Mutating a nanobody against a MerR-type helix-turn-helix protein

The starting design is a 123-residue nanobody modelled against an HTH MerR-type domain-containing protein from a Phycisphaerales bacterium. Binding was never measured: all structures and outcomes here are computed predictions. Residues are numbered sequentially along each chain, not by an antibody scheme.

Target: MSSYTTVEAAAKLGTRPSTLLNAIFDRRIPAPPQRFGRAYVWTDLDIEQAAQILGLALGGNWADDDDPEV

Starting design: QVQLVESGGGLAKPGGSLRLSCVATGTSFSGSVSGWYRQAPGKDRELVAEIYRSGSADYADSVKGRFTISRDDAKNAVYLQMSDLKSEDTAVYYCNIESFSISGYWVDLYDYWGQGTRVTVSS

Structure prediction before any mutation:
Amino acid sequence: MSSYTTVEAAAKLGTRPSTLLNAIFDRRIPAPPQRFGRAYVWTDLDIEQAAQILGLALGGNWADDDDPEV
Amino acid sequence: QVQLVESGGGLAKPGGSLRLSCVATGTSFSGSVSGWYRQAPGKDRELVAEIYRSGSADYADSVKGRFTISRDDAKNAVYLQMSDLKSEDTAVYYCNIESFSISGYWVDLYDYWGQGTRVTVSS
Repeated sequence: MSSYTTVEAAAKLGTRPSTLLNAIFDRRIPAPPQRFGRAYVWTDLDIEQAAQILGLALGGNWADDDDPEV
Repeated sequence: QVQLVESGGGLAKPGGSLRLSCVATGTSFSGSVSGWYRQAPGKDRELVAEIYRSGSADYADSVKGRFTISRDDAKNAVYLQMSDLKSEDTAVYYCNIESFSISGYWVDLYDYWGQGTRVTVSS
């Protein structure tokens, strides 16, 4: 199972780390359940869930530049 | 450097009211998740009320309708208005703030806790 930092998760979603963190802190998306020290550990499932809830395209840089706002 | 200072605890009778206050220095309640937890002797610390970055709040079932959390960004304070107090509300109440920092490639998460304020509800 792949794991990612918050910065890497944001990159895969075509968004900023602050967007993901603010969404977590607004309780709009669930926080990743795993941590390493003081950092979230994102899985592919965590990223897919965030994409679904926030309306973001995975990859963030597909041909039609599709990066919808939530 | 970060300090959370709770006040407003004390002795109350059943059915009474108390207002707890928590003032922060070195960090901000705005932009963070904050709330109140309590710990009775011999029990685990439990969430009482939580106010989100957006200002929306959530409550433990045991206090819904009796307690209200609020935040004053100008005073950098969070409050817990407690009404219809019961003996089972007896505990030490702790203020908490969850925050993060982004430093280049790194994101760090922080928890800060106050020292607690004692609430005793007895007949």

The nanobody's Val33 in CDR1, with Glu98 and Phe100 in CDR3, rests against the target's helical Phe25. In CDR2, Arg53 hydrogen-bonds to the target's Asn22 and forms a salt bridge with Asp26, while Glu50 pairs with Arg27. Further along CDR3, Ile102 and Val107 cover the target's Leu21, and Leu109 and Tyr110 meet the loop carrying Arg38. All mutations are in the nanobody, each mutant being built on and compared with the best design so far.

The mutant S54N+F100Y has increased predicted affinity. Tyr100 keeps phenylalanine's contacts with the target's Leu21 and Phe25 and adds a hydrogen bond to Asn22. Asn54 retains the backbone hydrogen bond to Asp26 and now also nestles against it, although Glu98 slips off Phe25. Either mutation could account for the gain, and both are carried forward.

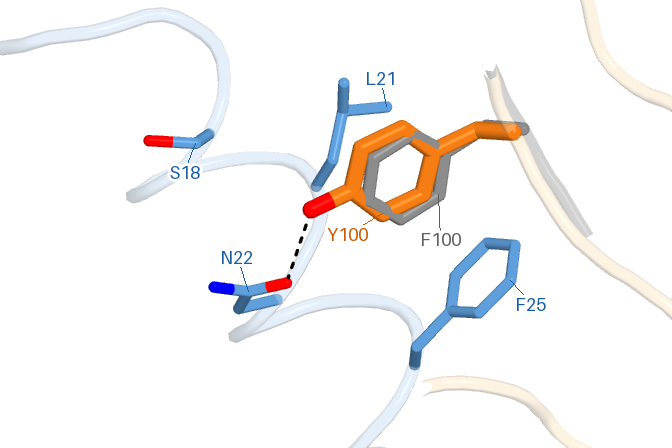
F100Y beside the target's Leu21, Asn22 and Phe25, with the old side chain gray, the new one orange and target residues blue. Only one of the repeated predictions is pictured each time, with dashes for its possible hydrogen bonds; a bond that most other predictions lack is treated as absent in the text.

Predicted binding after V33E+E98L is much weaker. The mutant cannot be placed reliably on the target. Val33 lay against the target's Phe25, which Glu98 only grazed, and a charge in place of that valine probably suits the aromatic ring poorly.

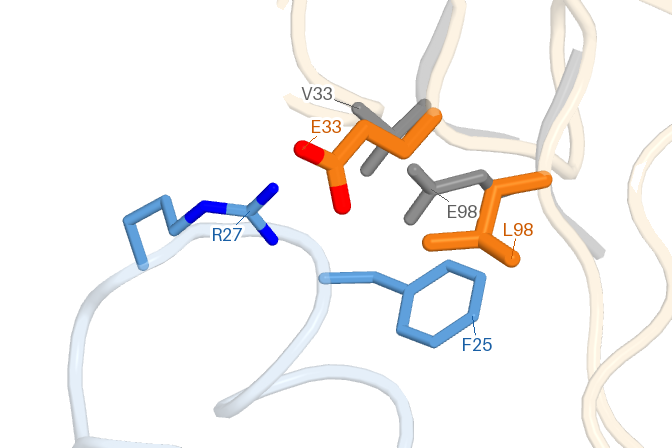
V33E+E98L laid onto the earlier design's pose, near the target's Phe25 and Arg27.

N54Y+V107H seems, in the model, to diminish affinity sharply. No dependable binding position emerges. Asn54 fitted against the target's Asp26, and Val107 against Thr6 and Leu21, so either larger ring may crowd its site.

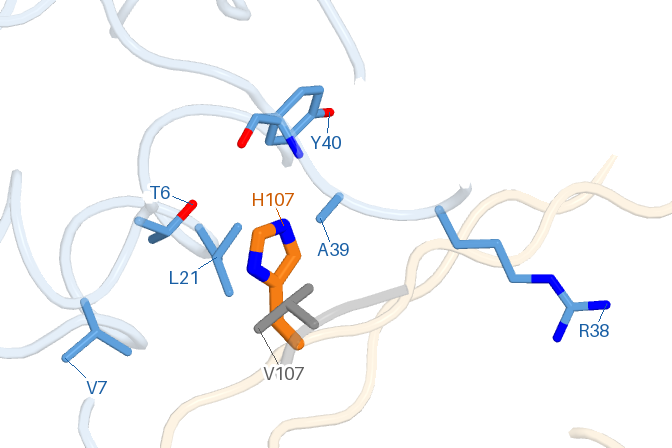
V107H with the target's Thr6, Val7, Leu21 and Arg38 to Tyr40.

The Y52R+R53K mutant shows poorer predicted binding. Arg52 still touches the target's Asp26 and Arg27, as tyrosine did, but brings a positive charge close to Arg27. Lys53 keeps the hydrogen bond to Asn22 while losing arginine's Asp26 salt bridge and its contacts with Phe25. Preserving charge does not guarantee preserving interactions.

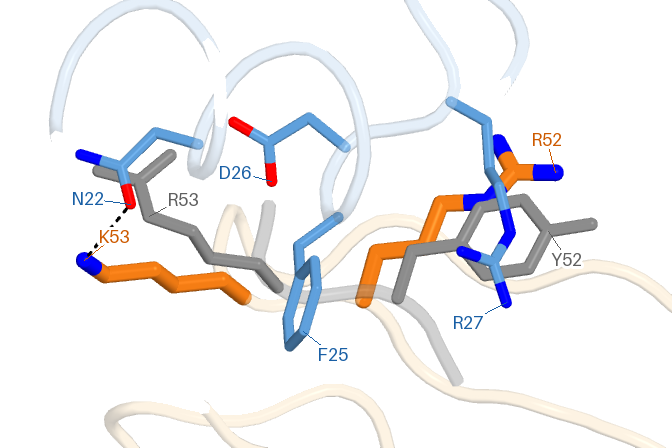
Y52R+R53K with the target's Asn22, Phe25, Asp26 and Arg27.

The modelled hold of Y100L+G104R on the target is far looser. Its placement is uncertain. Leucine lacks the ring and hydroxyl with which Tyr100 engaged the target's Leu21, Phe25 and Asn22, while arginine adds bulk and charge where Gly104 skimmed Val7.

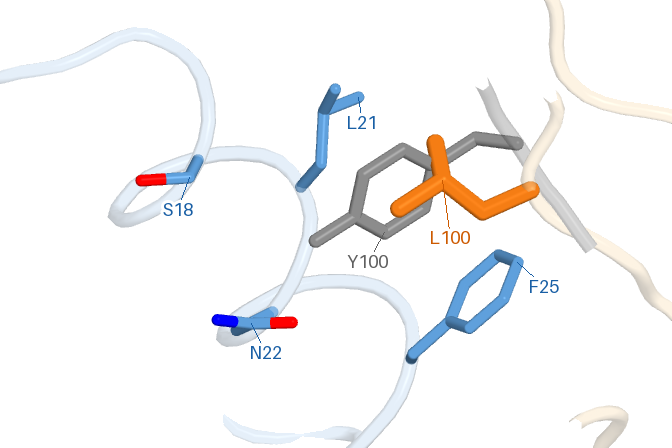
Y100L with the target's Ser18, Leu21, Asn22 and Phe25.

With G31K+Y52L, computed affinity falls steeply. Gly31 brushed the target's Phe25, but Lys31 finds no lasting partner. Leu52 keeps Arg27 and loses Asp26, and neighboring Arg53 loses packing against Phe25 and Asp26, along with its backbone bond to Phe25. Tyr52 may therefore help to seat CDR2. A new salt bridge from the nanobody's Asp111 to Arg35 does not compensate.

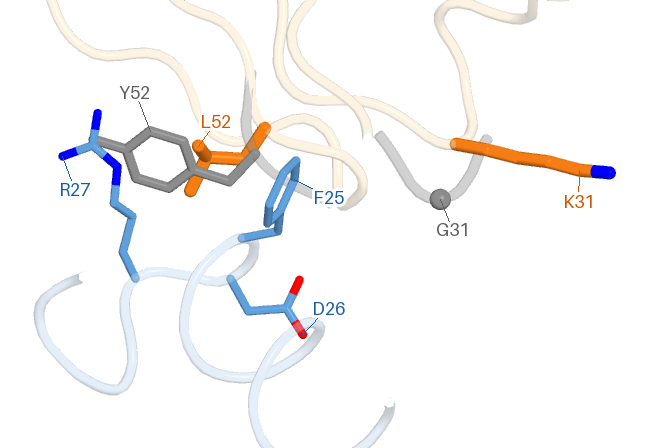
G31K+Y52L with the target's Phe25, Asp26 and Arg27.

Binding after Y100L+V107Y is predicted to be much weaker. The model settles on no clear arrangement. Tyr100 and Val107 both touched the target's Leu21, and moving the aromatic ring from one position to the other apparently fails to rebuild that fit. Neither mutation is tested alone.

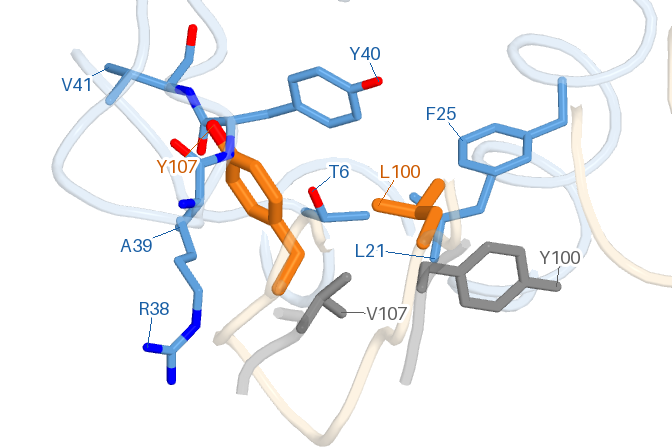
Y100L+V107Y laid onto the earlier design's pose, near the target's Thr6, Leu21, Phe25 and Tyr40.

S99V+L109P appears to reduce modelled affinity greatly. The complex is left poorly defined. Ser99 had little contact with the target's Phe25, but Leu109 lay against Arg35, Arg38 and Tyr40 and hydrogen-bonded to Arg38, backbone to backbone. Proline has no amide hydrogen and restricts the chain, which could disrupt this pairing.

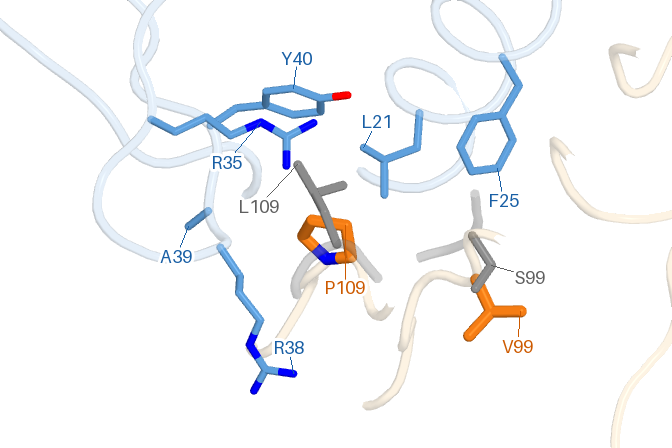
S99V+L109P with the target's Phe25, Arg35, Arg38 and Tyr40.

The E98M+L109F mutant shows far poorer computed binding. It too lacks a trustworthy placement. Phenylalanine may be too broad for leucine's space among the target's Arg35, Arg38 and Tyr40, and methionine removes a negative charge near an arginine-rich surface.

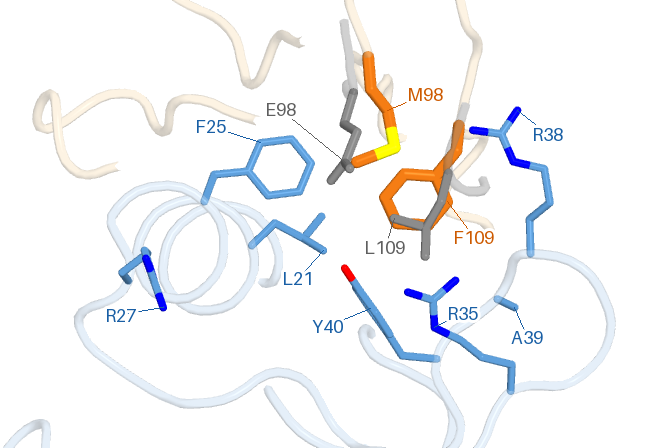
E98M+L109F with the target's Phe25, Arg27, Arg35, Arg38 and Tyr40.

Against the best design so far, the predicted hold of L109I+Y110W is firmer. Ile109 gives up packing against the target's Arg38 but keeps the backbone bond and the contacts with Arg35 and Tyr40. Trp110 offers Arg38 a broader ring than tyrosine did, a surface well suited to arginine's flat, charged end. The nanobody's Glu98 also returns to Phe25 and gains a salt bridge with Arg35. Both mutations are kept.

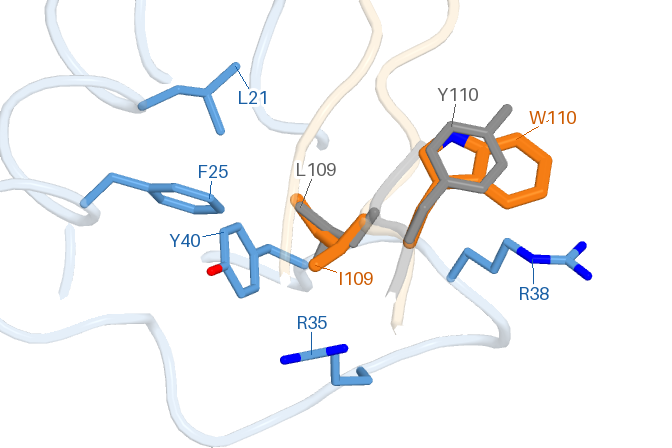
L109I+Y110W with the target's Arg35, Arg38 and Tyr40.

The mutant V33L+D108E has greatly decreased predicted affinity. Leu33 still meets the target's Phe25, and Glu108 still meets Arg38. Elsewhere, Arg27 exchanges the nanobody's Glu50 for Asp58, Asn54 alters its hydrogen bond to Asp26, and Asp111 pairs with Arg35. The longer leucine may shift CDR2, although these contacts hardly explain so large a loss.

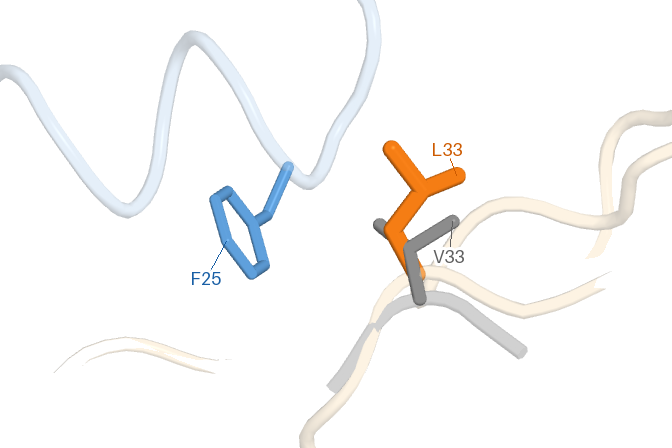
V33L beside the target's Phe25.

Modelled binding after G31N+W110Y is weaker. Asn31 only skims the target's Asn22 and Phe25, and Tyr110 makes scant contact with Arg38, although Asp108 gains a salt bridge there. Glu98 leaves Phe25, and Arg27 again trades Glu50 for Asp58. The smaller ring may contribute to the loss.

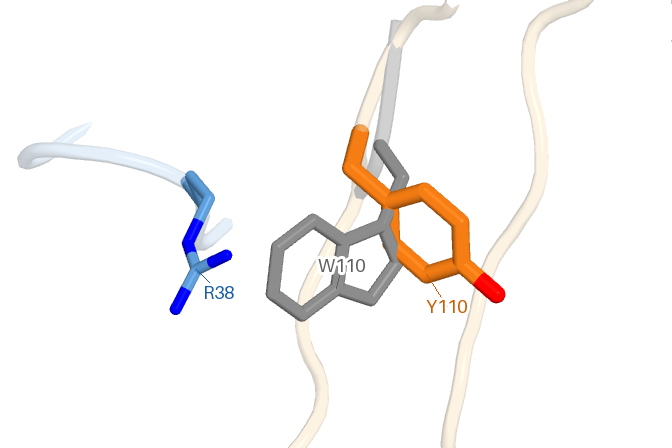
W110Y beside the target's Arg38.

V33L+R53K seems to diminish affinity in the prediction. Leu33 reaches the target's Arg27 as well as Phe25. Lys53 makes backbone hydrogen bonds with Phe25 and Asp26 but lacks arginine's Asp26 salt bridge and Asn22 hydrogen bond. Arginine's branched tip is probably better at serving both partners.

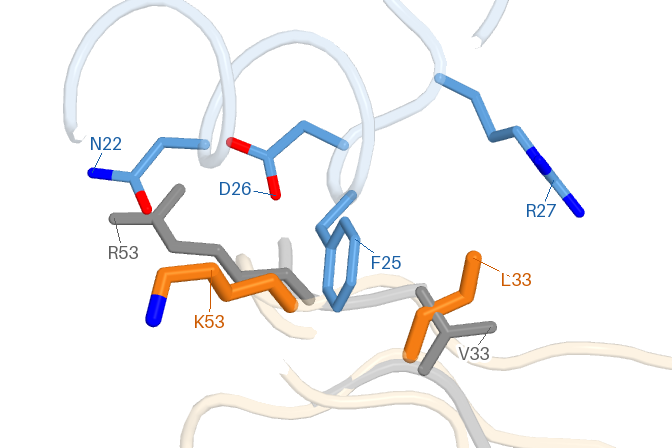
V33L+R53K with the target's Asn22, Phe25, Asp26 and Arg27.

The S99T+D108E mutant shows better predicted binding. Thr99, like serine, only grazes the target's Phe25, and Glu108, like aspartate, lies against Arg38, so the contacts do not explain the gain. Both mutations are carried forward. Glu108 is evidently tolerated here, which casts suspicion on Leu33 in V33L+D108E.

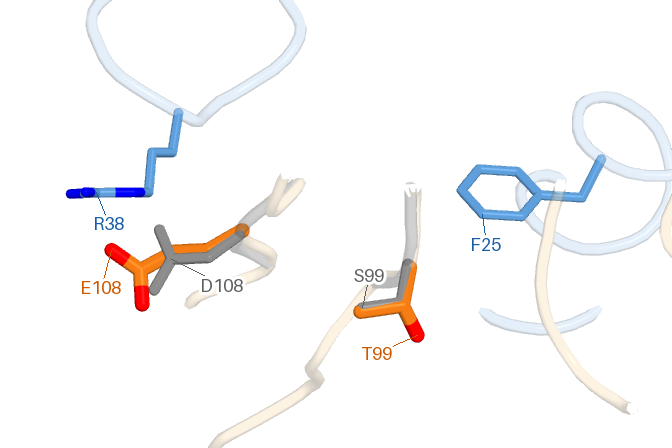
S99T+D108E with the target's Phe25 and Arg38.

Rebuilt on this new background, V33L+R53K has a looser computed hold. Leu33 again touches the target's Phe25 and Arg27, and Lys53 again misses the Asp26 salt bridge and the Asn22 hydrogen bond. Every mutant containing Lys53 has lost that salt bridge, suggesting that it matters.

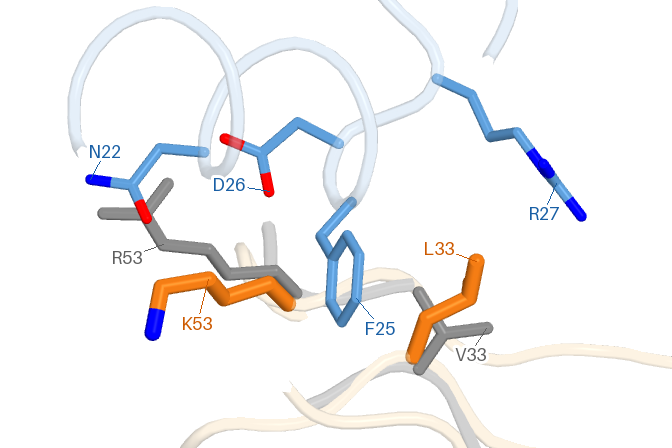
V33L+R53K among the target's Asn22, Phe25, Asp26 and Arg27.

With V33L+Y105L, predicted affinity is much decreased. Leu33 stays against the target's Phe25, and Leu105 is as marginal at Val7 as tyrosine was. Asn54 loses its backbone bond to Asp26 and Glu98 leaves Phe25, while Ile109 gains contact with Arg38 and Asp111 with Arg35. Tyr105 might support the shape of CDR3, but its role is not isolated.

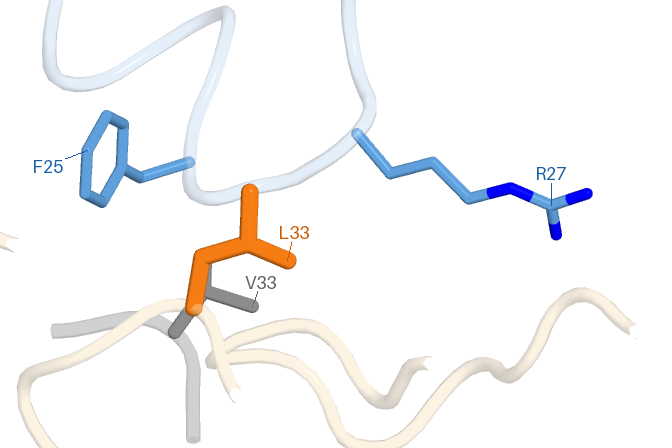
V33L with the target's Phe25 and Arg27.

Predicted binding after G31N+W110Y, now alongside Thr99 and Glu108, is about the same. Asn31 remains at the fringe of the target's Asn22 and Phe25, but this time Tyr110 stays against Arg38. That may explain why a pair that was costly earlier is tolerated here. It is not adopted.

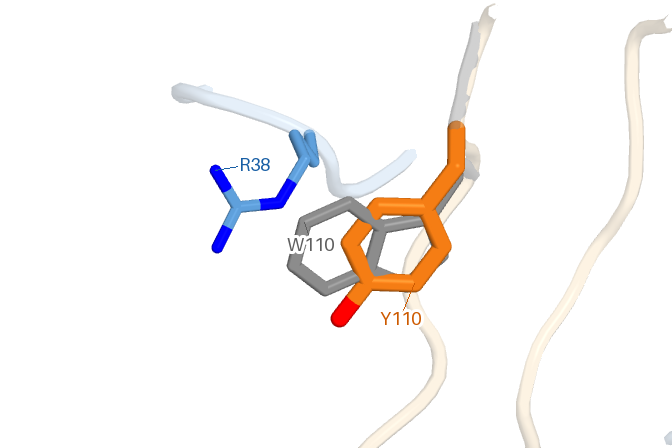
W110Y with the target's Arg38.

G31N+V33L seems to leave modelled affinity essentially intact. Asn31, like glycine, scarcely reaches the target's Phe25, while Leu33 keeps Phe25 and adds Arg27. Leucine is thus not always harmful at this position, but it brings no evident benefit, and the best design so far stands.

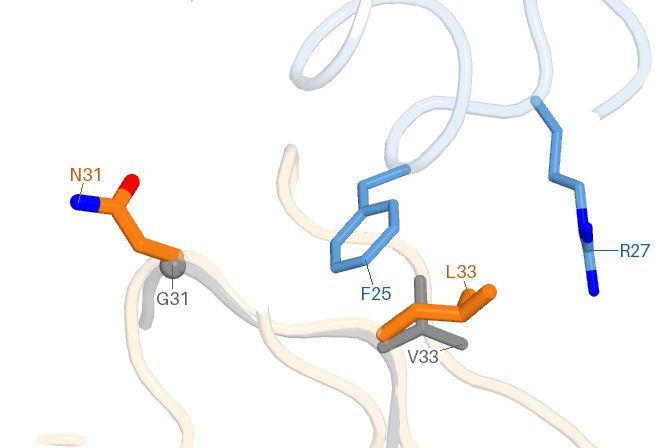
G31N+V33L with the target's Phe25 and Arg27.

The best design overall carries S54N+S99T+F100Y+D108E+L109I+Y110W. It is predicted to bind far better than the starting design, with moderate confidence in the modelled interface.

Final design: QVQLVESGGGLAKPGGSLRLSCVATGTSFSGSVSGWYRQAPGKDRELVAEIYRNGSADYADSVKGRFTISRDDAKNAVYLQMSDLKSEDTAVYYCNIETYSISGYWVEIWDYWGQGTRVTVSS

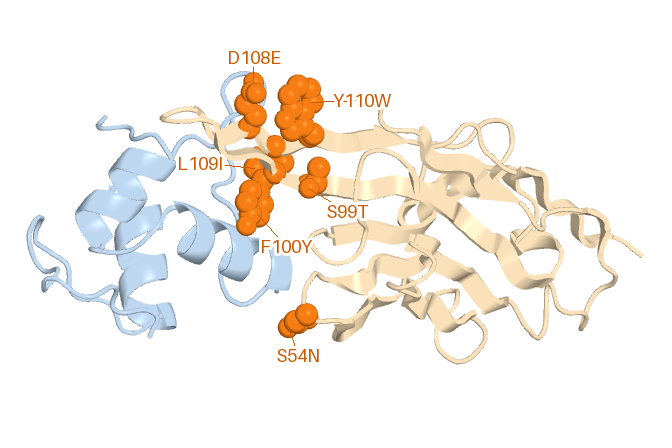
The final complex, with the target pale blue, the nanobody pale orange and side chains that differ from the start as orange spheres.

The predictions favor a binder that covers the target's Leu21 and Phe25 with nonpolar side chains while satisfying the polar groups around them. On the nanobody, this means compact valines at 33 and 107, Ile102 against Leu21, and a tyrosine at 100 that also bonds to Asn22. The target's Asp26 and Arg27 are best served by Glu50, an aromatic Tyr52, Arg53 and a small polar Asn54. Its arginine-rich loop suits acidic residues at 98 and 108, an aliphatic residue at 109 that preserves the backbone pairing with Arg38, and tryptophan or, in some backgrounds, tyrosine at 110.

The predictions disfavor charge at 33, arginine or leucine at 52, lysine at 53, leucine at 100, rings at 54 and 107, nonpolar replacements for Glu98, and proline or phenylalanine at 109. Because the mutations came in pairs, these are inferences, and the favored designs are those that make modest changes in shape while keeping the central contacts.